# Shaping a minibinder against HypA

HypA is a bacterial hydrogenase maturation factor that helps deliver nickel to hydrogenases. The site considered here combines one face of a helix, the exposed edge of a neighboring strand near the C-terminus, and the strand and loop leading into that edge.

Target sequence: MHEMSIAQSILDIILQESGNHKVTRVLSVALKVGELSAVETESLRFCFEFLTKGTAAEGAQLDIERVQVTCRCQDCASDFTVKELTFSCPSCGSGKLEMLSGRELSVESFEAE

Starting sequence of the 63-residue minibinder: GRYSDAVRRMPDGGLLYPHALEERPGRWRFLNAYVPPDATPAERRRAEERAERHRREFKAEAQ

In silico complex, binder last:
């Protein structure tokens, strides 16, 4: 399952950083998930909770932040948020865009003891 | 509190910029910025800027 593999990668990061600082219980985790990551939030939450059983992260509060798609127009240099998956510059109509955000799939922060 | 940082290369080829601060005895907060291996130059710059903000913030709190 796509979300299961993602959740495992996230958990591996958390457990490795926890071990490096000799903390034994993860209290909370904040994730960034971009709107273009093709990740269903509740499926990811279920997979994470399943995988954490028996680890230092069991029972941790999981907060997931959805990150909007933002782009810079390569013709007029304006930065903008993509609405309704319309990938064109609202100022000049260009389709030549550089993506600045929206593909995130990462641990933003966590708290542990 | 105690503070640490270290850039780490992840198995997928990306870079992790972790910052850890012991906010109270035995209680740590971790802030991360991640640069995926396929990051565009713009995505890399923004992640590196986030990492620098984390560094400044935690060093100020550690004082």
């Amino acid at each position: 399952m796509h979300e299961m593999s993602i959740a495992q990668s996230i958990l591996d990061i958390i457990l490795q950083e926890s071990g490096n600082h000799k903390v034994t219980r993860v209290l909370s985790v904040a994730l960034k998930v971009g709107e273009l990551s093709a990740v269903e939030t509740e499926s990811l939450r279920f997979c994470f909770e399943f995988l954490t059983k028996g680890t230092a992260a069991e029972g941790a509060q999981l907060d997931i932040e959805r990150v909007q798609v933002t782009c810079r127009c390569q013709d007029c240099a304006s930065d903008f948020t993509v609405k309704e998956l319309t990938f064109s510059c609202p100022s000049c109509g260009s389709g030549k865009l550089e993506m600045l955000s929206g593909r995130e799939l990462s641990v933003e922060s966590f708290e542990a003891e | 509190g105690r503070y640490s940082d270290a850039v780490r290369r992840m198995p997928d080829g990306g870079l992790l910029y972790p910052h850890a601060l012991e906010e109270r005895p035995g209680r740590w907060r971790f802030l991360n910025a991640y640069v995926p291996p396929d990051a565009t130059p713009a995505e890399r710059r923004r992640a590196e800027e986030r990492a620098e903000r984390h560094r400044r913030e935690f060093k100020a709190e550690a004082q």

All structures and binding outcomes described here are computed, not measured.

In the starting design, the binder's third strand pairs with the target's strand edge: binder W28, F30 and N32 form backbone hydrogen bonds with target A112, F110 and E108, respectively. The binder's sheet also covers I13, E17 and H21 on the target helix, while a binder loop and helix meet target E98, L100 and R103. Each variant is made from the current lead and compared with it, beginning with this design.

## D38Q

Is the D38Q variant a weaker or stronger partner for the target? Weaker, according to the prediction. Binder D38 sits in a loop and forms a salt bridge with target R103, whereas glutamine only grazes that arginine. Removing a negative charge beside a positive one probably accounts for the loss. The starting design remains the lead.

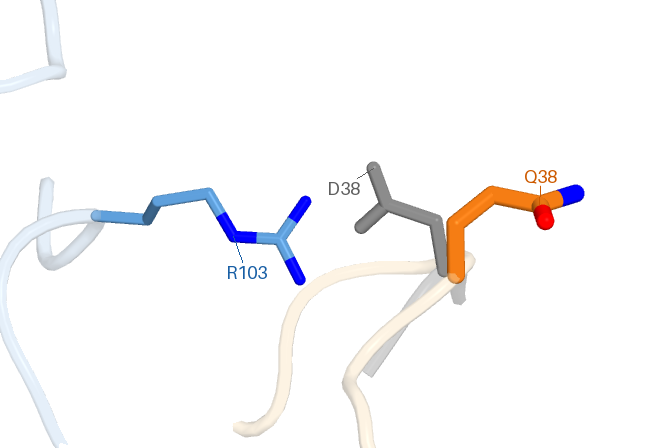
D38Q beside target R103, with the old side chain in gray, the new one in orange and target residues in blue. Here and below, any dashes link polar atoms that lie close in one sampled model; the text goes by what most predictions agree on, which may be fewer bonds.

## F30Y

What happens to affinity when F30Y is introduced into the binder? Predicted affinity rises. On the third strand, F30 rests against target E17, H21 and F110. Tyrosine keeps these contacts and the backbone pairing, reaches target S18, and hydrogen-bonds to H21. Its hydroxyl seems well suited to a site that is hydrophobic on one side and polar on the other.

Elsewhere, binder N32, T40 and A42 gain hydrogen bonds to target E17, M99 and E98, respectively, while binder A20 loses contact with H21. F30Y is carried forward.

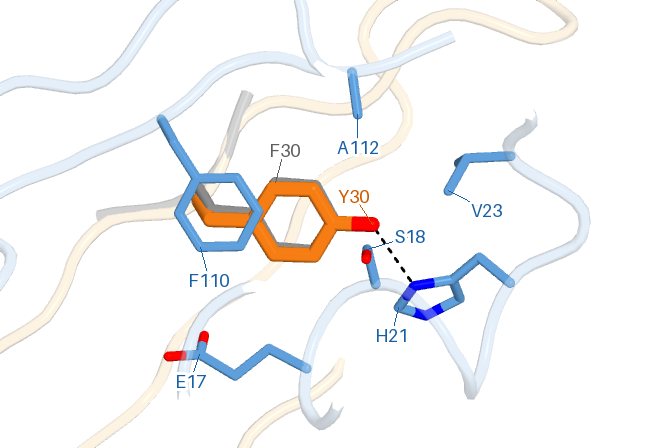
F30Y among target E17, S18, H21, V23, F110 and A112.

## L31I

Does the L31I variant bind less well than the current lead? Yes, it is predicted to bind less well. Both leucine and isoleucine at this third-strand position merely brush target E108 and S109, so local contacts do not explain the result. Farther away, binder L16 gains contact with target I13, and binder D38 loses its salt bridge to target R103. Leucine stays.

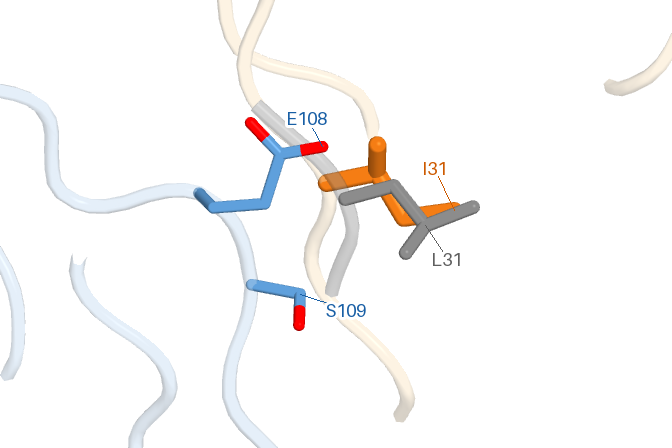
L31I near target E108 and S109.

## N32M

Does N32M raise, lower or preserve binding? It roughly preserves it in the model. Binder N32, on the third strand, hydrogen-bonds to target E17. Methionine gives up that bond but lies against target I13, E17, V107, E108 and F110, with the backbone pairing intact. Binder R8 also gains a salt bridge to E17. Broader packing may simply offset the lost polar bond, and the change is not adopted.

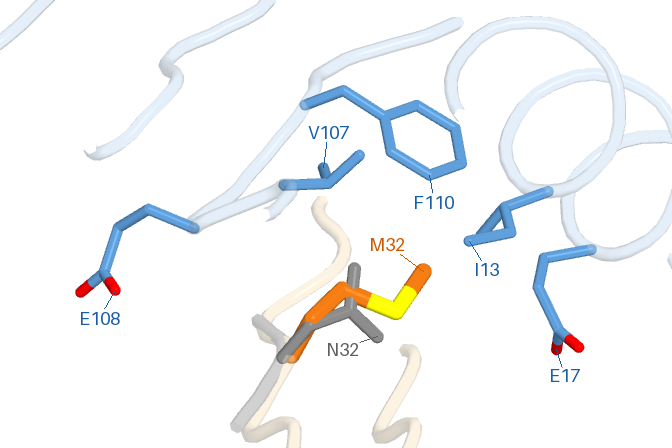
N32M among target I13, E17, V107, E108 and F110.

## P18Q

Is the P18Q variant worth pursuing for binding? Yes, it is expected to bind better. Binder P18 lies on the second strand against target E17. Glutamine keeps that contact and adds a hydrogen bond, while binder L16 and T40 settle against target I13 and E98, respectively. The benefit could come from the longer polar side chain or from removing proline, which fits poorly in most strands. This variant becomes the lead.

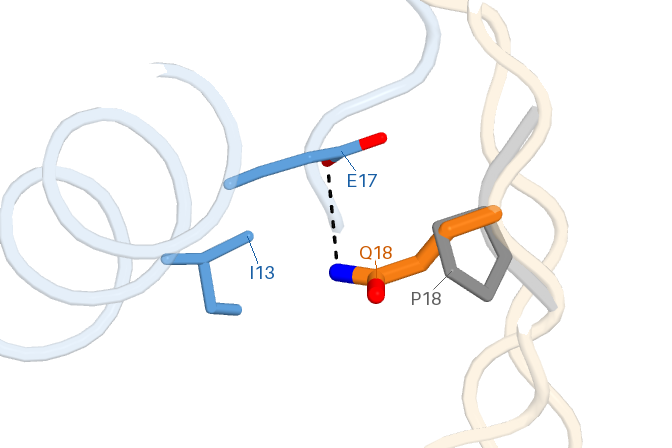
P18Q beside target I13 and E17.

## Q18K

Should Q18K take priority when choosing which binders to make? There is no particular reason, as predicted binding is about the same. Lysine still touches target E17 but lacks glutamine's hydrogen bond. Binder T40 also loses its contacts with target E98 and M99, and binder E43 parts from M99.

The hydrogen bond at position 18 therefore seems dispensable. Lysine's charge may compensate near the glutamate, or the absence of proline may be what matters. Q18 is retained.

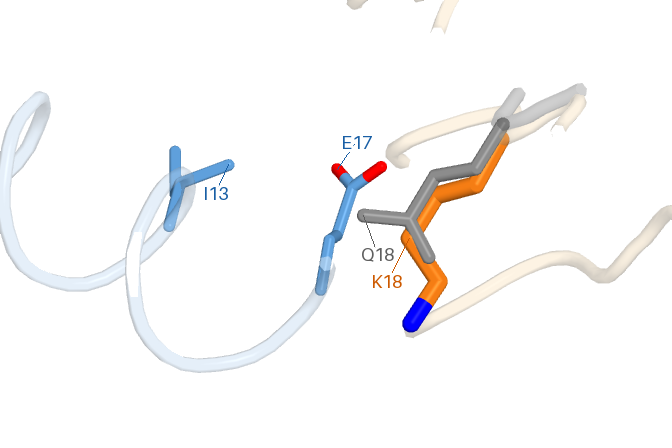
Q18K beside target I13 and E17.

## E23Y

Is the E23Y variant a weaker or stronger partner? Apparently neither, in the model. Binder E23, on the second strand, sits close to the similarly charged target E111. Tyrosine replaces that pairing with a hydrogen bond, and binder R29 gains a salt bridge to E111. However, the bridge between binder D38 and target R103 disappears. These effects may cancel, or each may be small. The lead keeps E23.

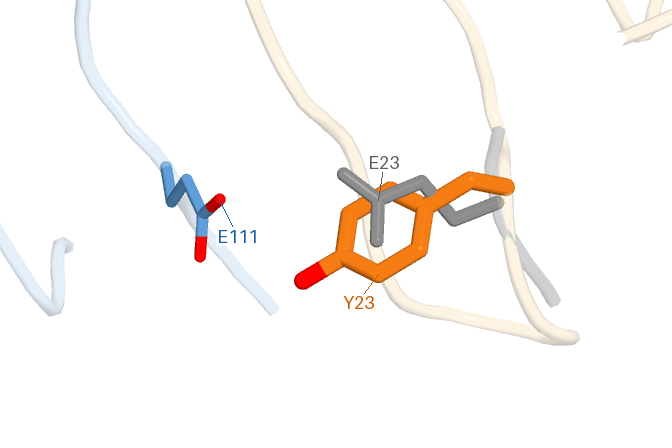
E23Y next to target E111.

## N32V

What happens to affinity when N32V is introduced? Computed affinity falls. Valine keeps the backbone pairing with target E108 and touches target V107 and F110, but gives up asparagine's hydrogen bond to target E17. Binder Q18 loses its own hydrogen bond to E17, and binder Y30 its contact there, although binder R8 and L16 gain contacts with that glutamate.

Methionine also lacks asparagine's bond, but it spans the gap to the target helix. Short, branched valine probably cannot compensate in that way. N32 stays.

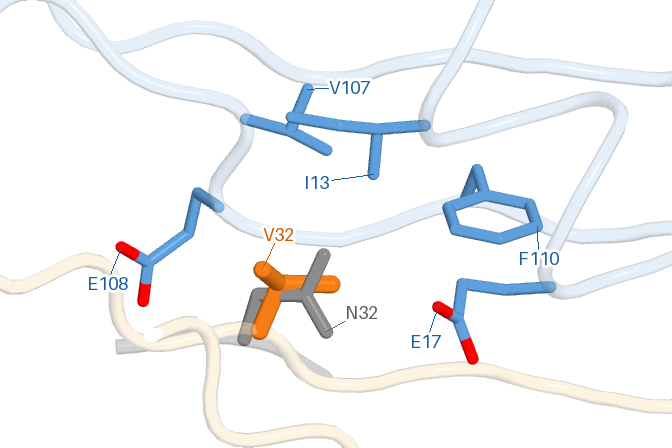
N32V among target I13, E17, V107, E108 and F110.

## L16V and E43Y

Does the variant with L16V and E43Y bind less well than the current lead? Yes, its predicted binding is weaker. On the second strand, binder L16 touches target I13, while the shorter valine makes no lasting contact.

In the binder helix, E43 lies against target M99 and L100 and forms a salt bridge with R103. Tyrosine instead touches target L100 and S101 and hydrogen-bonds to E104. Binder D38 also loses a backbone hydrogen bond to R103. Lost hydrophobic contact, lost charge pairing or both could be responsible, and neither change is kept.

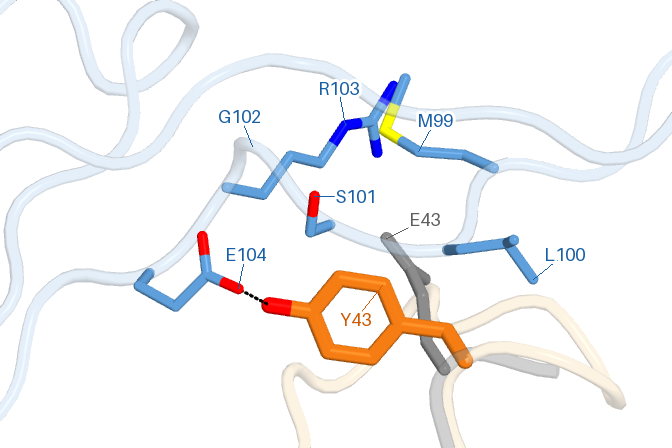
E43Y beside the target stretch from M99 to E104.

## R27Q

Does R27Q raise, lower or preserve binding? It is predicted to preserve it. Binder R27, on the third strand, touches target L27 and forms salt bridges with target E111 and E113. Glutamine only skims target A112 and E113. The bridges may be worth little, as is common on protein surfaces, or their loss may be offset because binder E23 no longer crowds the negative charge of E111. The lead is unchanged.

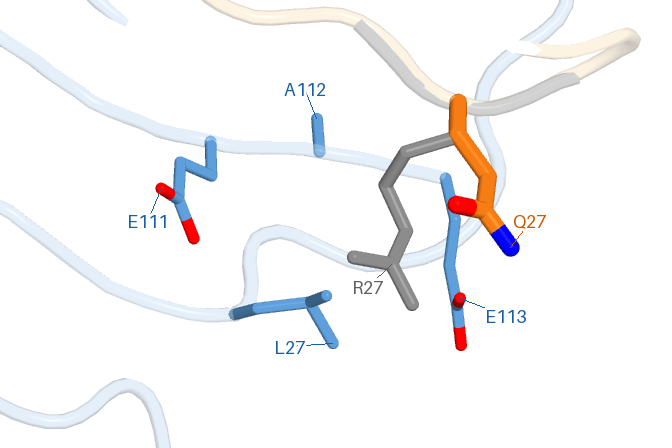
R27Q near target L27, E111, A112 and E113.

## T40S and H54Y

Is the variant with T40S and H54Y worth pursuing? Yes, it binds better in the model. In the binder loop, serine keeps threonine's hydrogen bond to the backbone of target M99 but loses the contact with E98. In the binder helix, H54 hardly reaches target E108, whereas the longer tyrosine hydrogen-bonds to it.

Binder R8, N32 and Y34 gain contacts with target I13, V107 and E104, respectively. A close approach between the positive charges of binder R50 and target K32 disappears, as does the salt bridge from binder D38 to target R103. The tyrosine's bond is a plausible contributor, but neither change is tested alone. Both are carried forward.

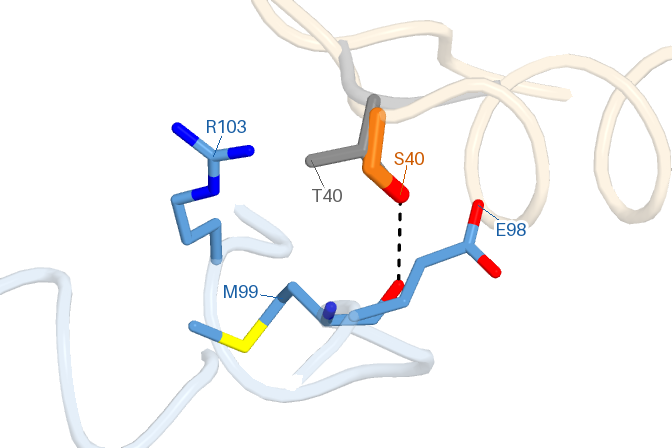
T40S near target E98, M99 and R103.

## P11A and G26A

Should the variant with P11A and G26A take priority? No, predicted binding falls sharply. In the lead, both are loop residues at the fringe of the interface, P11 near target S9 and G26 near target A112 and E113. The variant cannot be placed reliably on the target, so there are no new contacts to interpret. Proline and glycine often shape turns, and replacing either might disturb the binder's sheet. Both original residues stay.

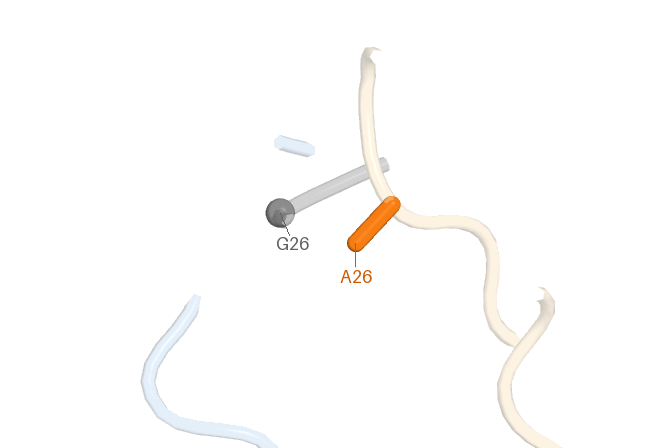
G26A, with the variant overlaid on the lead's pose and no target residue near enough to draw.

## R8K

Is the R8K variant a weaker or stronger partner? Neither, by the prediction. On the first strand, binder R8 lies against target I13 and hydrogen-bonds to target Q16. Lysine keeps the positive charge but has only a glancing contact with Q16, which suggests that arginine's particular contacts add little. R8 remains in the lead.

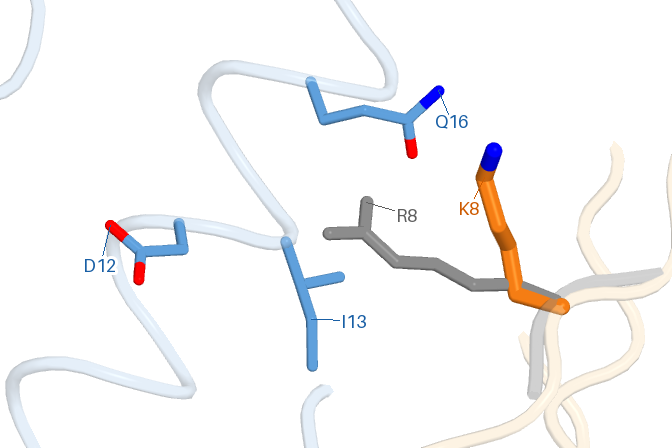
R8K near target D12, I13 and Q16.

## Y30N and S40I

What happens to affinity when Y30N and S40I are introduced together? Predicted affinity falls steeply, and no dependable bound arrangement emerges. In the lead, binder Y30 fits among target E17, S18, H21 and F110, and binder S40 hydrogen-bonds to the backbone of target M99. Asparagine lacks the aromatic ring, and isoleucine lacks the hydroxyl. Either loss could matter, but their shares cannot be separated. The variant is set aside.

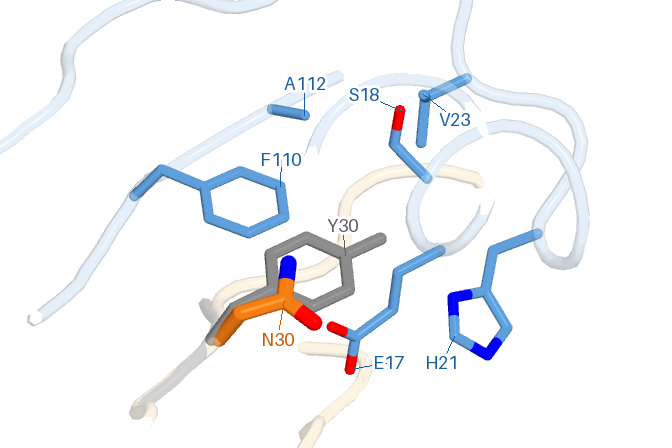
Y30N overlaid on the lead's pose, with target E17, S18, H21, V23, F110 and A112.

## Y30F and K59R

Does the variant with Y30F and K59R bind less well than the current lead? Yes, less well in the model. Phenylalanine keeps the contacts with target E17, H21 and F110, but loses the contact with S18 and the hydrogen bond to H21. Binder S4 and A20 regain contacts with that histidine.

Neither lysine nor arginine at position 59 of the binder helix engages the target steadily. Given the earlier result for F30Y alone, the missing hydroxyl is the likelier cause. Neither change is adopted.

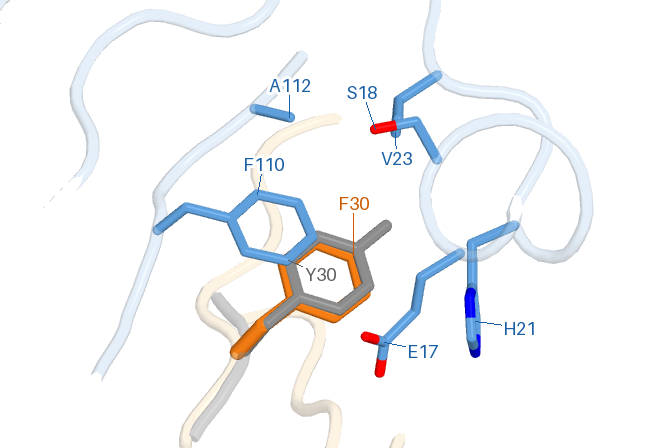
Y30F among target E17, S18, H21, V23, F110 and A112.

## W28L

Does W28L raise, lower or preserve binding? It lowers predicted binding by a wide margin. Binder W28, on the third strand, covers target H21 and V23. Leucine keeps the H21 contact and the backbone pairing with target A112 but no longer reaches V23. Hydrogen bonds from binder Y30, S40 and A42 to target H21, M99 and E98 also vanish. The large indole ring may thus help seat the whole binder. W28 stays.

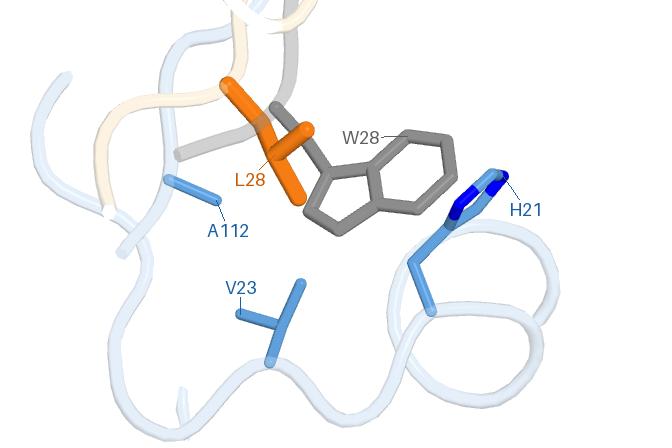
W28L beside target H21, V23 and A112.

## S4D

Is the S4D variant worth pursuing? Not for binding, which is predicted to be about the same. Binder S4, on the first strand, scarcely meets target H21, while aspartate hydrogen-bonds to it. That bond may only repay the cost of drawing a charged group away from water. The lead keeps serine.

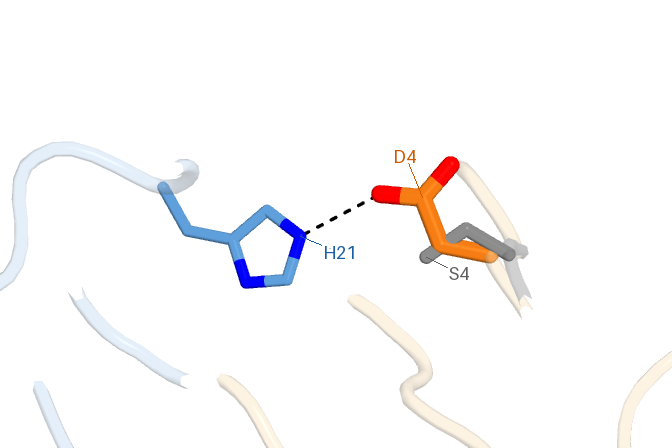
S4D next to target H21.

## What HypA wants from a binder

The best design carries P18Q, F30Y, T40S and H54Y. It is predicted to bind far better than the starting design, and its interface is modelled with confidence.

Final sequence: GRYSDAVRRMPDGGLLYQHALEERPGRWRYLNAYVPPDASPAERRRAEERAERYRREFKAEAQ

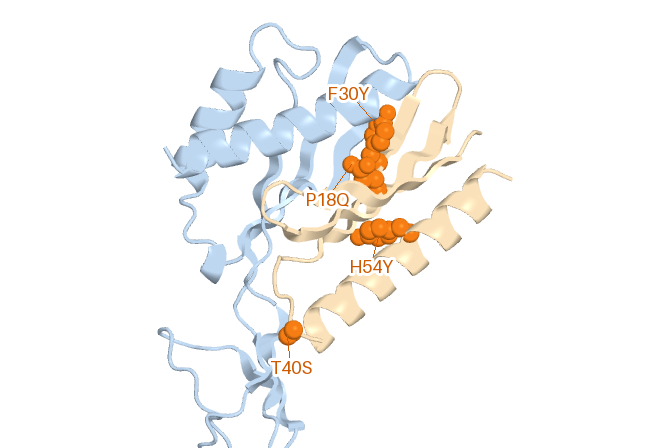
The final complex, with the target in pale blue, the binder in pale orange and side chains that differ from the start as orange spheres.

The predictions favor a binder strand that pairs with target E108, F110 and A112 and carries large aromatic side chains: tryptophan at position 28 to cover target H21 and V23, and tyrosine at 30 to meet F110 and hydrogen-bond to H21. Near target E17, they favor asparagine or methionine at binder position 32, and glutamine or lysine over proline at 18. Serine at 40 and tyrosine at 54 are favored as a pair, bonding to target M99 and E108. Acidic residues appear to suit the neighborhood of target R103, with clearer evidence at binder position 38 than at 43.

Binder positions 4, 8, 23 and 27 tolerate the changes tried, so a polar contact gained or lost need not shift predicted affinity. The predictions argue against shrinking the aromatic side chains, or placing valine at 32 or isoleucine at 31. They also disfavor L16V with E43Y, Y30N with S40I, and the joint replacement of loop residues P11 and G26 with alanine.